# Side-chain replacements in a minibinder against a viral endonuclease

The target was a viral endonuclease, or possibly one domain of it.

Target sequence: MRKEEQKMWDRLKPQMQALGVKYDRVESPATAPDFPDLAYTWGRRHGFIEMKATEIDDKGRLDLRHFTPGQRRWLRNRSPGGATWLLIRVYGPEEMWLVLKGTFAFSVADRPTLLDIEPFTYLTHKGGVTAEWLRQWLLQA

Starting binder sequence: MEKFKKFIIEIISEYFKEKGKSFEAKIYEEEDALIFLVYVNGRLRAIIDLEKKDLLFGFSDEQIKEKVLKVLRKA

All structures and binding effects described here were predicted by computation, and none was measured.

## Design 1: L37V, R45Q and A46G

Carrying L37V, R45Q and A46G, the binder was predicted to bind less readily than its parent, the best design so far and here the starting sequence. In strand 2, V37 kept the leucine's contact with target F106 and added F120, while positions 45 and 46 in strand 3 lost their faint contact with F120. The binder shifted: its E30 traded a salt bridge with target R73 for one with R72, and its K26 and Y28 no longer rested against target D110 and A109, respectively. Glycine may have loosened the strand, though its effect was not isolated.

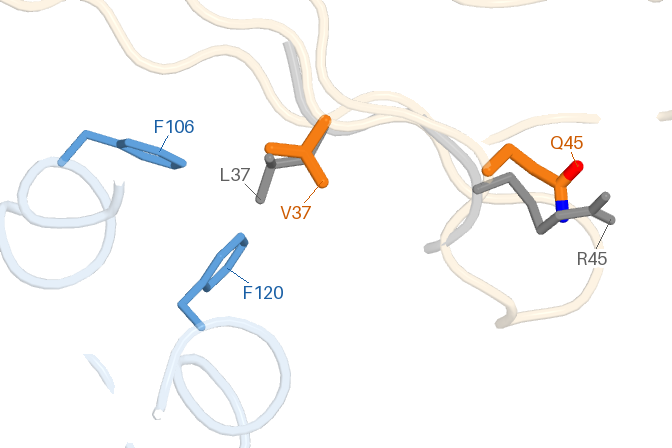
L37V and R45Q near target F106 and F120, with the parent laid onto the new pose, old side chains gray, new ones orange and target residues blue. Each close-up shows one of several predicted models, with close polar atoms joined by dashes; the description keeps to bonds found in a majority of the models.

## Design 2: Y28F and D32L

Comparing Y28F and D32L with the parent gave the parent a large advantage in predicted binding. Binder Y28, in strand 1, had lain against target F106 and A109 and hydrogen-bonded to the A109 backbone, while loop residue D32 had formed a salt bridge with target R76. The replacements removed both the hydroxyl and the charge. The variant could not be placed reliably, and either loss might have been responsible.

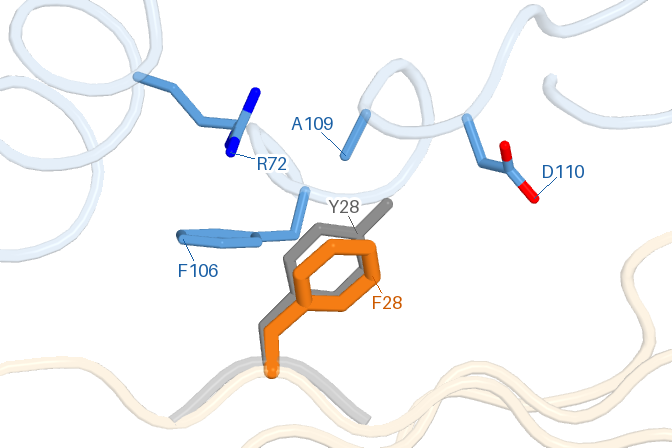
Y28F laid onto the parent's pose, with target R72, F106, A109 and D110.

## Design 3: Y28I, D32E and A46Y

With Y28I, D32E and A46Y in place, the binder fell far short of the parent in predicted binding, and its position was uncertain. Glutamate preserved the charge facing target R76, but isoleucine offered neither ring nor hydroxyl to target F106 and A109. Tyrosine also added bulk where binder A46 had only grazed target F120, so crowding was another possible cause.

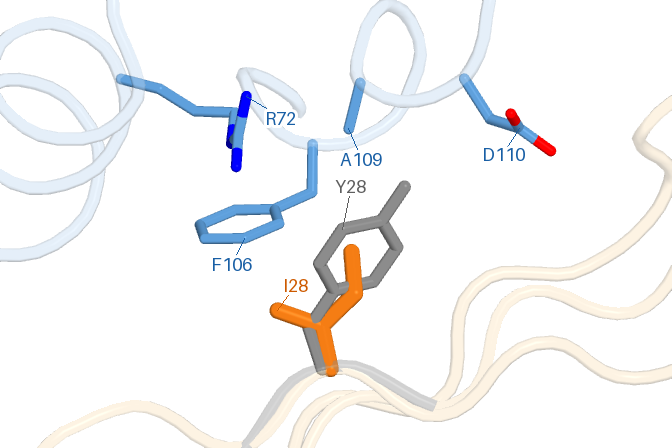
Y28I laid onto the parent's pose, with target R72, F106, A109 and D110.

## Design 4: E10D and G58A

E10D and G58A likely left complex formation about unchanged, according to the prediction. These positions, in binder helices 1 and 2, had no consistent contact with the target before or after. The starting sequence remained the parent.

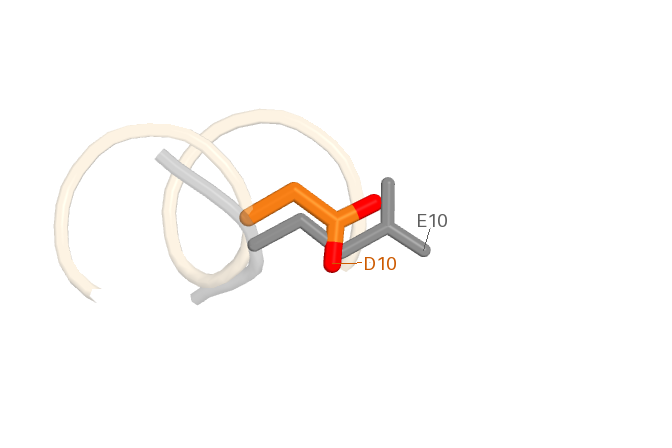
E10D, with no target residue close enough to be drawn.

## Design 5: K26E, Y28W, I35Q and D49N

When K26E, Y28W, I35Q and D49N were introduced, the computed verdict on binding was severe impairment, and no dependable complex emerged. Binder K26 in strand 1 and D49 in strand 3 had formed salt bridges with target D110 and R76, respectively; the first charge was now reversed and the second removed. Of the binder residues against target F106, Y28 became bulkier and I35, in strand 2, became polar. Any of these could have hurt.

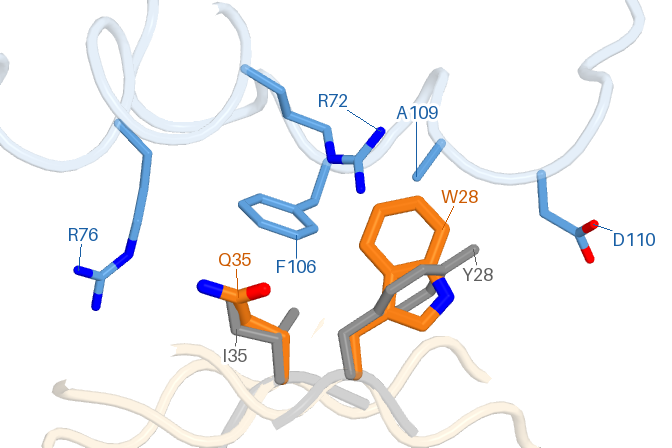
Y28W and I35Q laid onto the parent's pose, with target R72, R76, F106, A109 and D110.

## Design 6: N41E, I47L, K53H and F57Y

In the predictions, N41E, I47L, K53H and F57Y appeared to boost binding, and this design became the parent. Binder I47, in strand 3, had contacted target S107 and F120; leucine kept both and also reached F104 and F106. Branching farther from the backbone plausibly let it fit these aromatic rings better. Loop position 41 and helix 2 positions 53 and 57 stayed clear of the target, making I47L the likeliest contributor, though it was not tested alone.

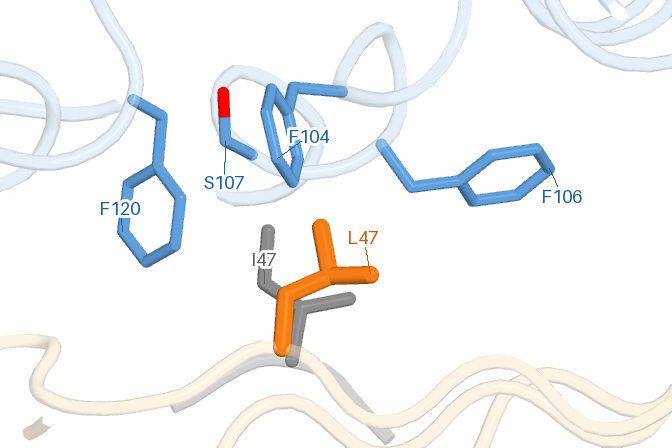
I47L among target F104, F106, S107 and F120.

## Design 7: R45K, L47I and D49E

Bearing R45K, L47I and D49E, the binder was expected to bind far less readily, and its placement was unreliable. Restoring isoleucine presumably gave up leucine's wider reach, but the starting design had been placed well with I47. Suspicion therefore also fell on D49E, which lengthened the binder's salt-bridge partner for target R76, and on R45K, at the margin of target F120.

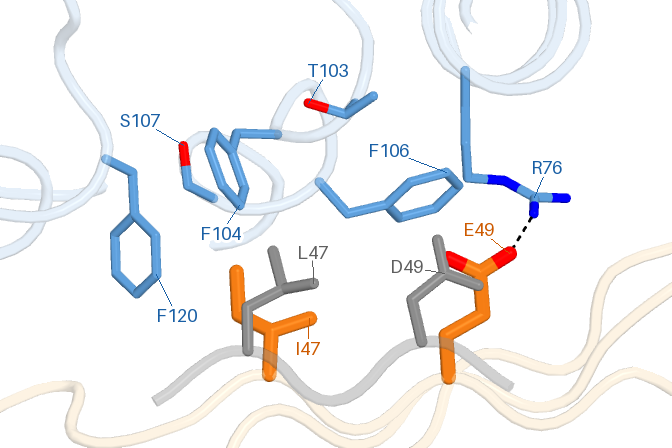
L47I and D49E with target R76, T103, F104, F106, S107 and F120.

## Design 8: K26W and L47Q

Set against the parent, K26W and L47Q were at a large disadvantage in modelled binding, with no trustworthy arrangement on the target. Tryptophan could not reproduce the salt bridge from binder K26 to target D110. Glutamine put a polar amide where binder L47 had nestled among the target's phenylalanines, which probably suited that greasy patch poorly.

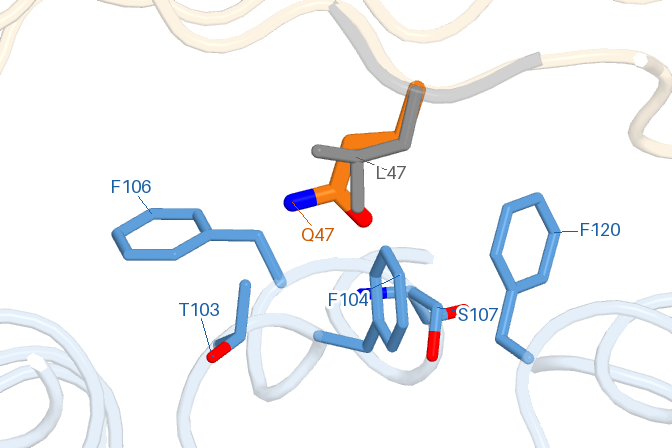
L47Q laid onto the parent's pose, with target T103, F104, F106, S107 and F120.

## Design 9: D32H and L47N

With D32H and L47N, the binder greatly underperformed the parent in predicted binding. Binder H32 lost the aspartate's salt bridge to target R76 and made no lasting contact. Binder N47 still touched target F104 and gained a hydrogen bond to S107, but no longer lay against F106 or F120. The new bond apparently did not repay the combined losses.

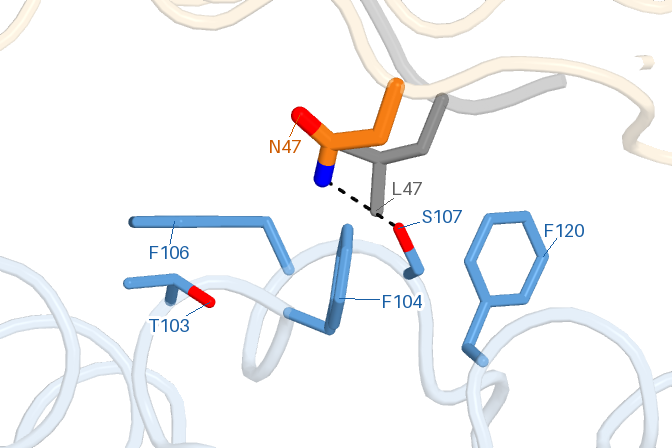
L47N with target T103, F104, F106, S107 and F120.

## Design 10: E24S and D32N

E24S and D32N were predicted to favor complex formation, and both were carried forward. Position 24, in binder strand 1, was out of contact in either form. Binder N32 gave up the salt bridge with target R76 and only brushed R76 and N77, so the contacts did not explain the gain. That bridge was evidently dispensable here, suggesting that its loss alone had not caused the setbacks in designs 2 and 9.

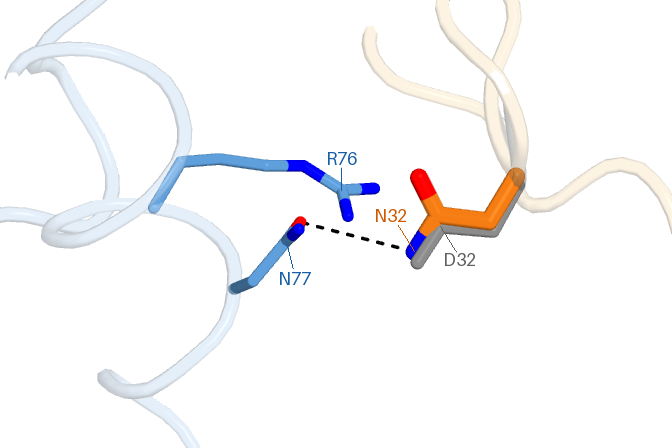
D32N beside target R76 and N77.

## Design 11: K26Y, I35L, L37I and D49S

Once K26Y, I35L, L37I and D49S were introduced, the predicted result was much weaker binding and an unresolved pose. The strand 2 replacements kept hydrophobic character but altered shape: binder I35 had pressed against target F106, and L37 by now only skimmed F106, S107 and D110. Losing the binder's K26 and D49 salt bridges, to target D110 and R76, seemed the more drastic change, although the effects could not be separated.

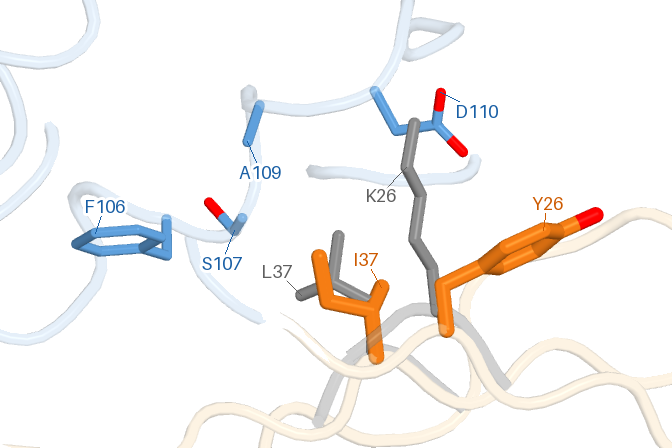
K26Y and L37I laid onto the parent's pose, with target F106, S107, A109 and D110.

## Design 12: E10D, A25V and E29D

By computation, E10D, A25V and E29D appeared to strengthen binding, and this design became the parent. None of these binder positions engaged the target before or after, so contacts offered no explanation. E10D had been part of a neutral pair in design 4, which tentatively pointed to the two strand 1 replacements. Valine favors β-strands and might have steadied the one carrying binder K26, Y28 and E30.

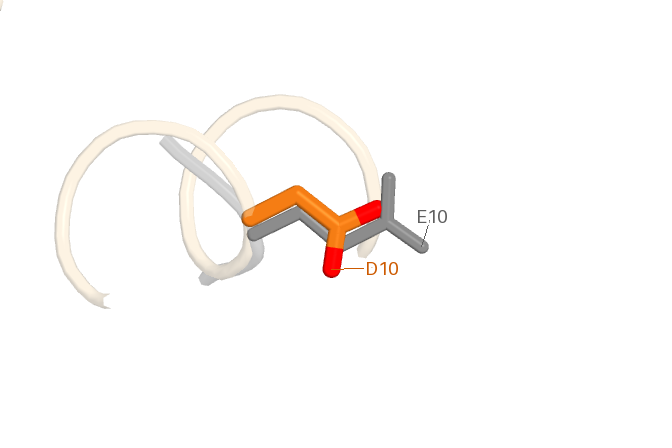
E10D, with no target residue near enough to be shown.

## Design 13: E30M, G42A and E51D

Given E30M, G42A and E51D, the binder was predicted to engage the target far less readily, in no well-defined position. Binder E30 had lain against target R73 and F106 and formed a salt bridge with R73, which methionine could not do. Binder E51, in strand 3, by now paired with target R76, and the shorter aspartate might not have reached. Alanine could also have strained the loop at binder G42, which lightly touched target D116.

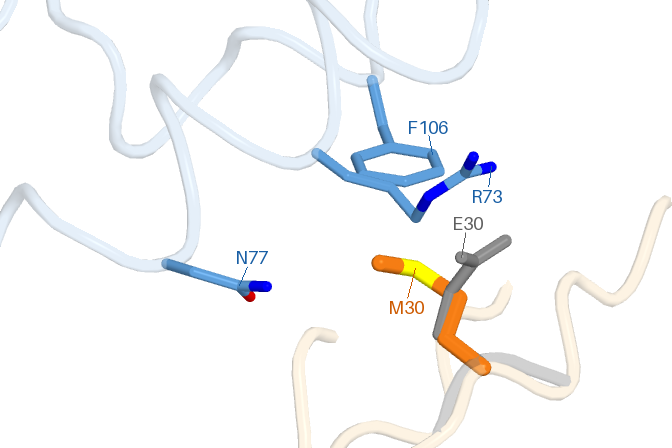
E30M laid onto the parent's pose, with target R73, N77 and F106.

## Design 14: Y28E, A33E and L47D

Between the parent and the variant with Y28E, A33E and L47D, predicted binding strongly favored the parent; the variant's pose was doubtful. Carboxylates replaced binder Y28 and L47, both of which had covered target F106, and burying charge against that ring was probably costly. Binder E33, in strand 2, might have attracted target R76, which alanine had just touched, but any benefit was insufficient.

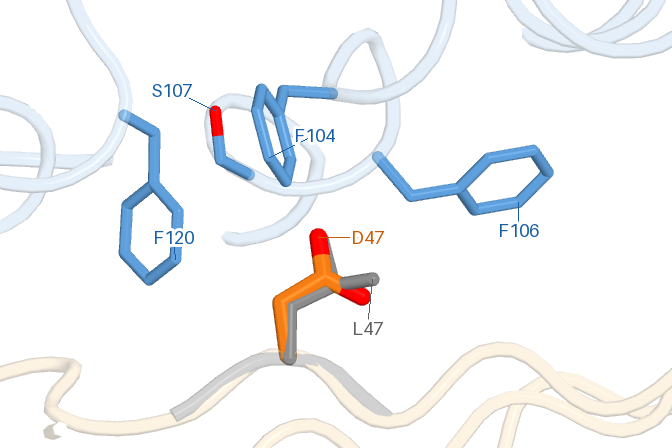
L47D laid onto the parent's pose, with target F104, F106, S107 and F120.

## Design 15: K26R, L44H and R45L

With K26R, L44H and R45L present, the binder trailed the parent by a wide margin in computed binding and could not be positioned with certainty. Binder L44, in strand 3, had sat against target S107, D116 and F120, with a backbone hydrogen bond to D116. The flatter, more polar histidine may have fitted badly there. Arginine kept the charge facing target D110, and binder R45 had only slight contact with target F120, but neither replacement could be cleared.

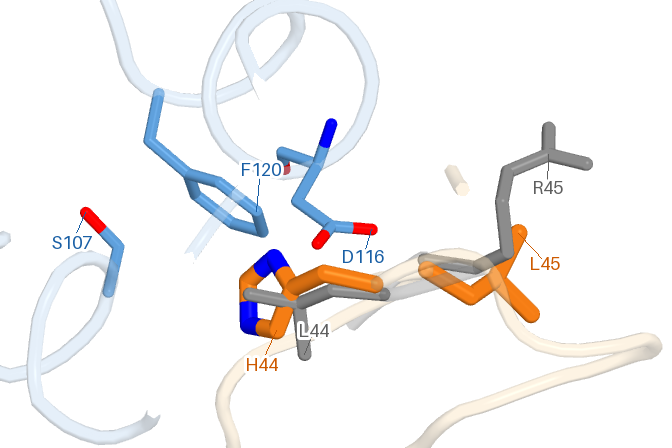
L44H and R45L laid onto the parent's pose, with target S107, D116 and F120.

## Design 16: K26D, Y28A and E51F

K26D, Y28A and E51F likely disfavored complex formation strongly, the prediction yielding no credible placement. Binder D26 would have faced the like charge of target D110, A28 lacked the ring that had covered target F106 and A109, and F51 could not form a salt bridge with target R76. Each was a plausible cause.

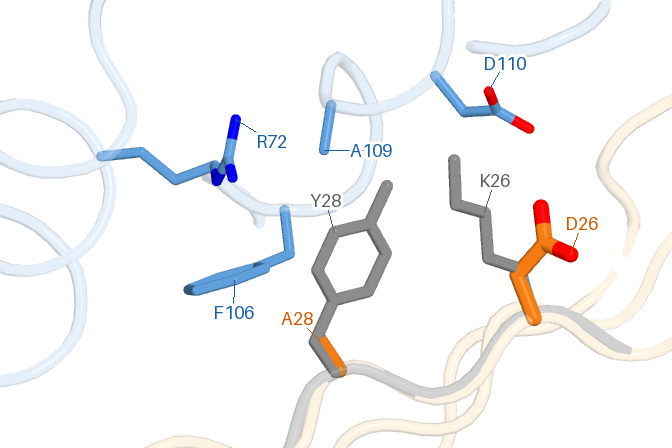
Y28A and K26D laid onto the parent's pose, with target R72, F106, A109 and D110.

## Design 17: R45M, A46V and L47Y

When R45M, A46V and L47Y were introduced, the modelled verdict was impaired binding. Binder positions 45 and 46 still only grazed target F120. Binder Y47 retained leucine's contacts and added hydrogen bonds to the backbone of target T103 and F106, yet binder K26 and Y39 lost their salt bridge and hydrogen bond, respectively, to target D110. The larger ring may have nudged that edge of the binder away.

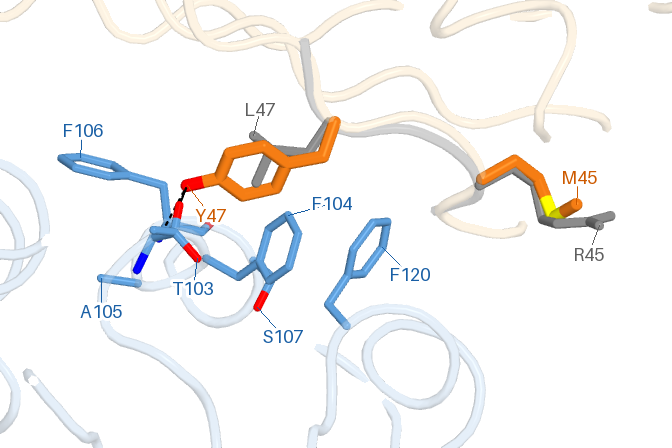
L47Y and R45M with target T103, F104, A105, F106, S107 and F120.

## The resulting binder and the target's preferences

Design 12 was the best overall, with far better predicted binding than the start and a confidently modelled interface. It carried E10D, E24S, A25V, E29D, D32N, N41E, I47L, K53H and F57Y.

Final binder sequence: MEKFKKFIIDIISEYFKEKGKSFSVKIYDEENALIFLVYVEGRLRALIDLEKHDLLYGFSDEQIKEKVLKVLRKA

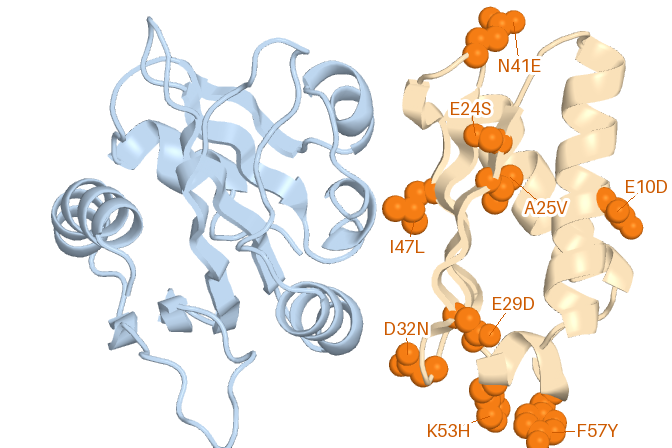
The whole final complex, with the target pale blue, the binder pale orange and side chains that differ from the start as orange spheres.

The predictions favored a binder whose strands covered the target's aromatic patch with well-fitted hydrophobic side chains. Binder L47 met target F104, F106, S107 and F120; binder L44 met S107, D116 and F120; and binder Y28 and I35 lay against F106. Leucine was the preferred residue at position 47, and every design replacing Y28 fared far worse, though always with other replacements present.

Around this patch, the predictions favored complementary polar groups: binder K26 and the Y39 hydroxyl for target D110, binder E30 for target R73, and binder D49 and E51 for target R76. Binder R43 also rested against target L115. A charge at binder position 32 was unnecessary, and most retained replacements lay outside the interface.

The changes to avoid, as inferred from these combined replacements, were polar, charged or oversized residues at binder positions 44 and 47, loss of Y28, and removal, reversal or resizing of the charged residues in the final salt bridges. New hydrogen bonds did not improve predicted binding when they came with the loss of hydrophobic cover or of the contacts with target D110.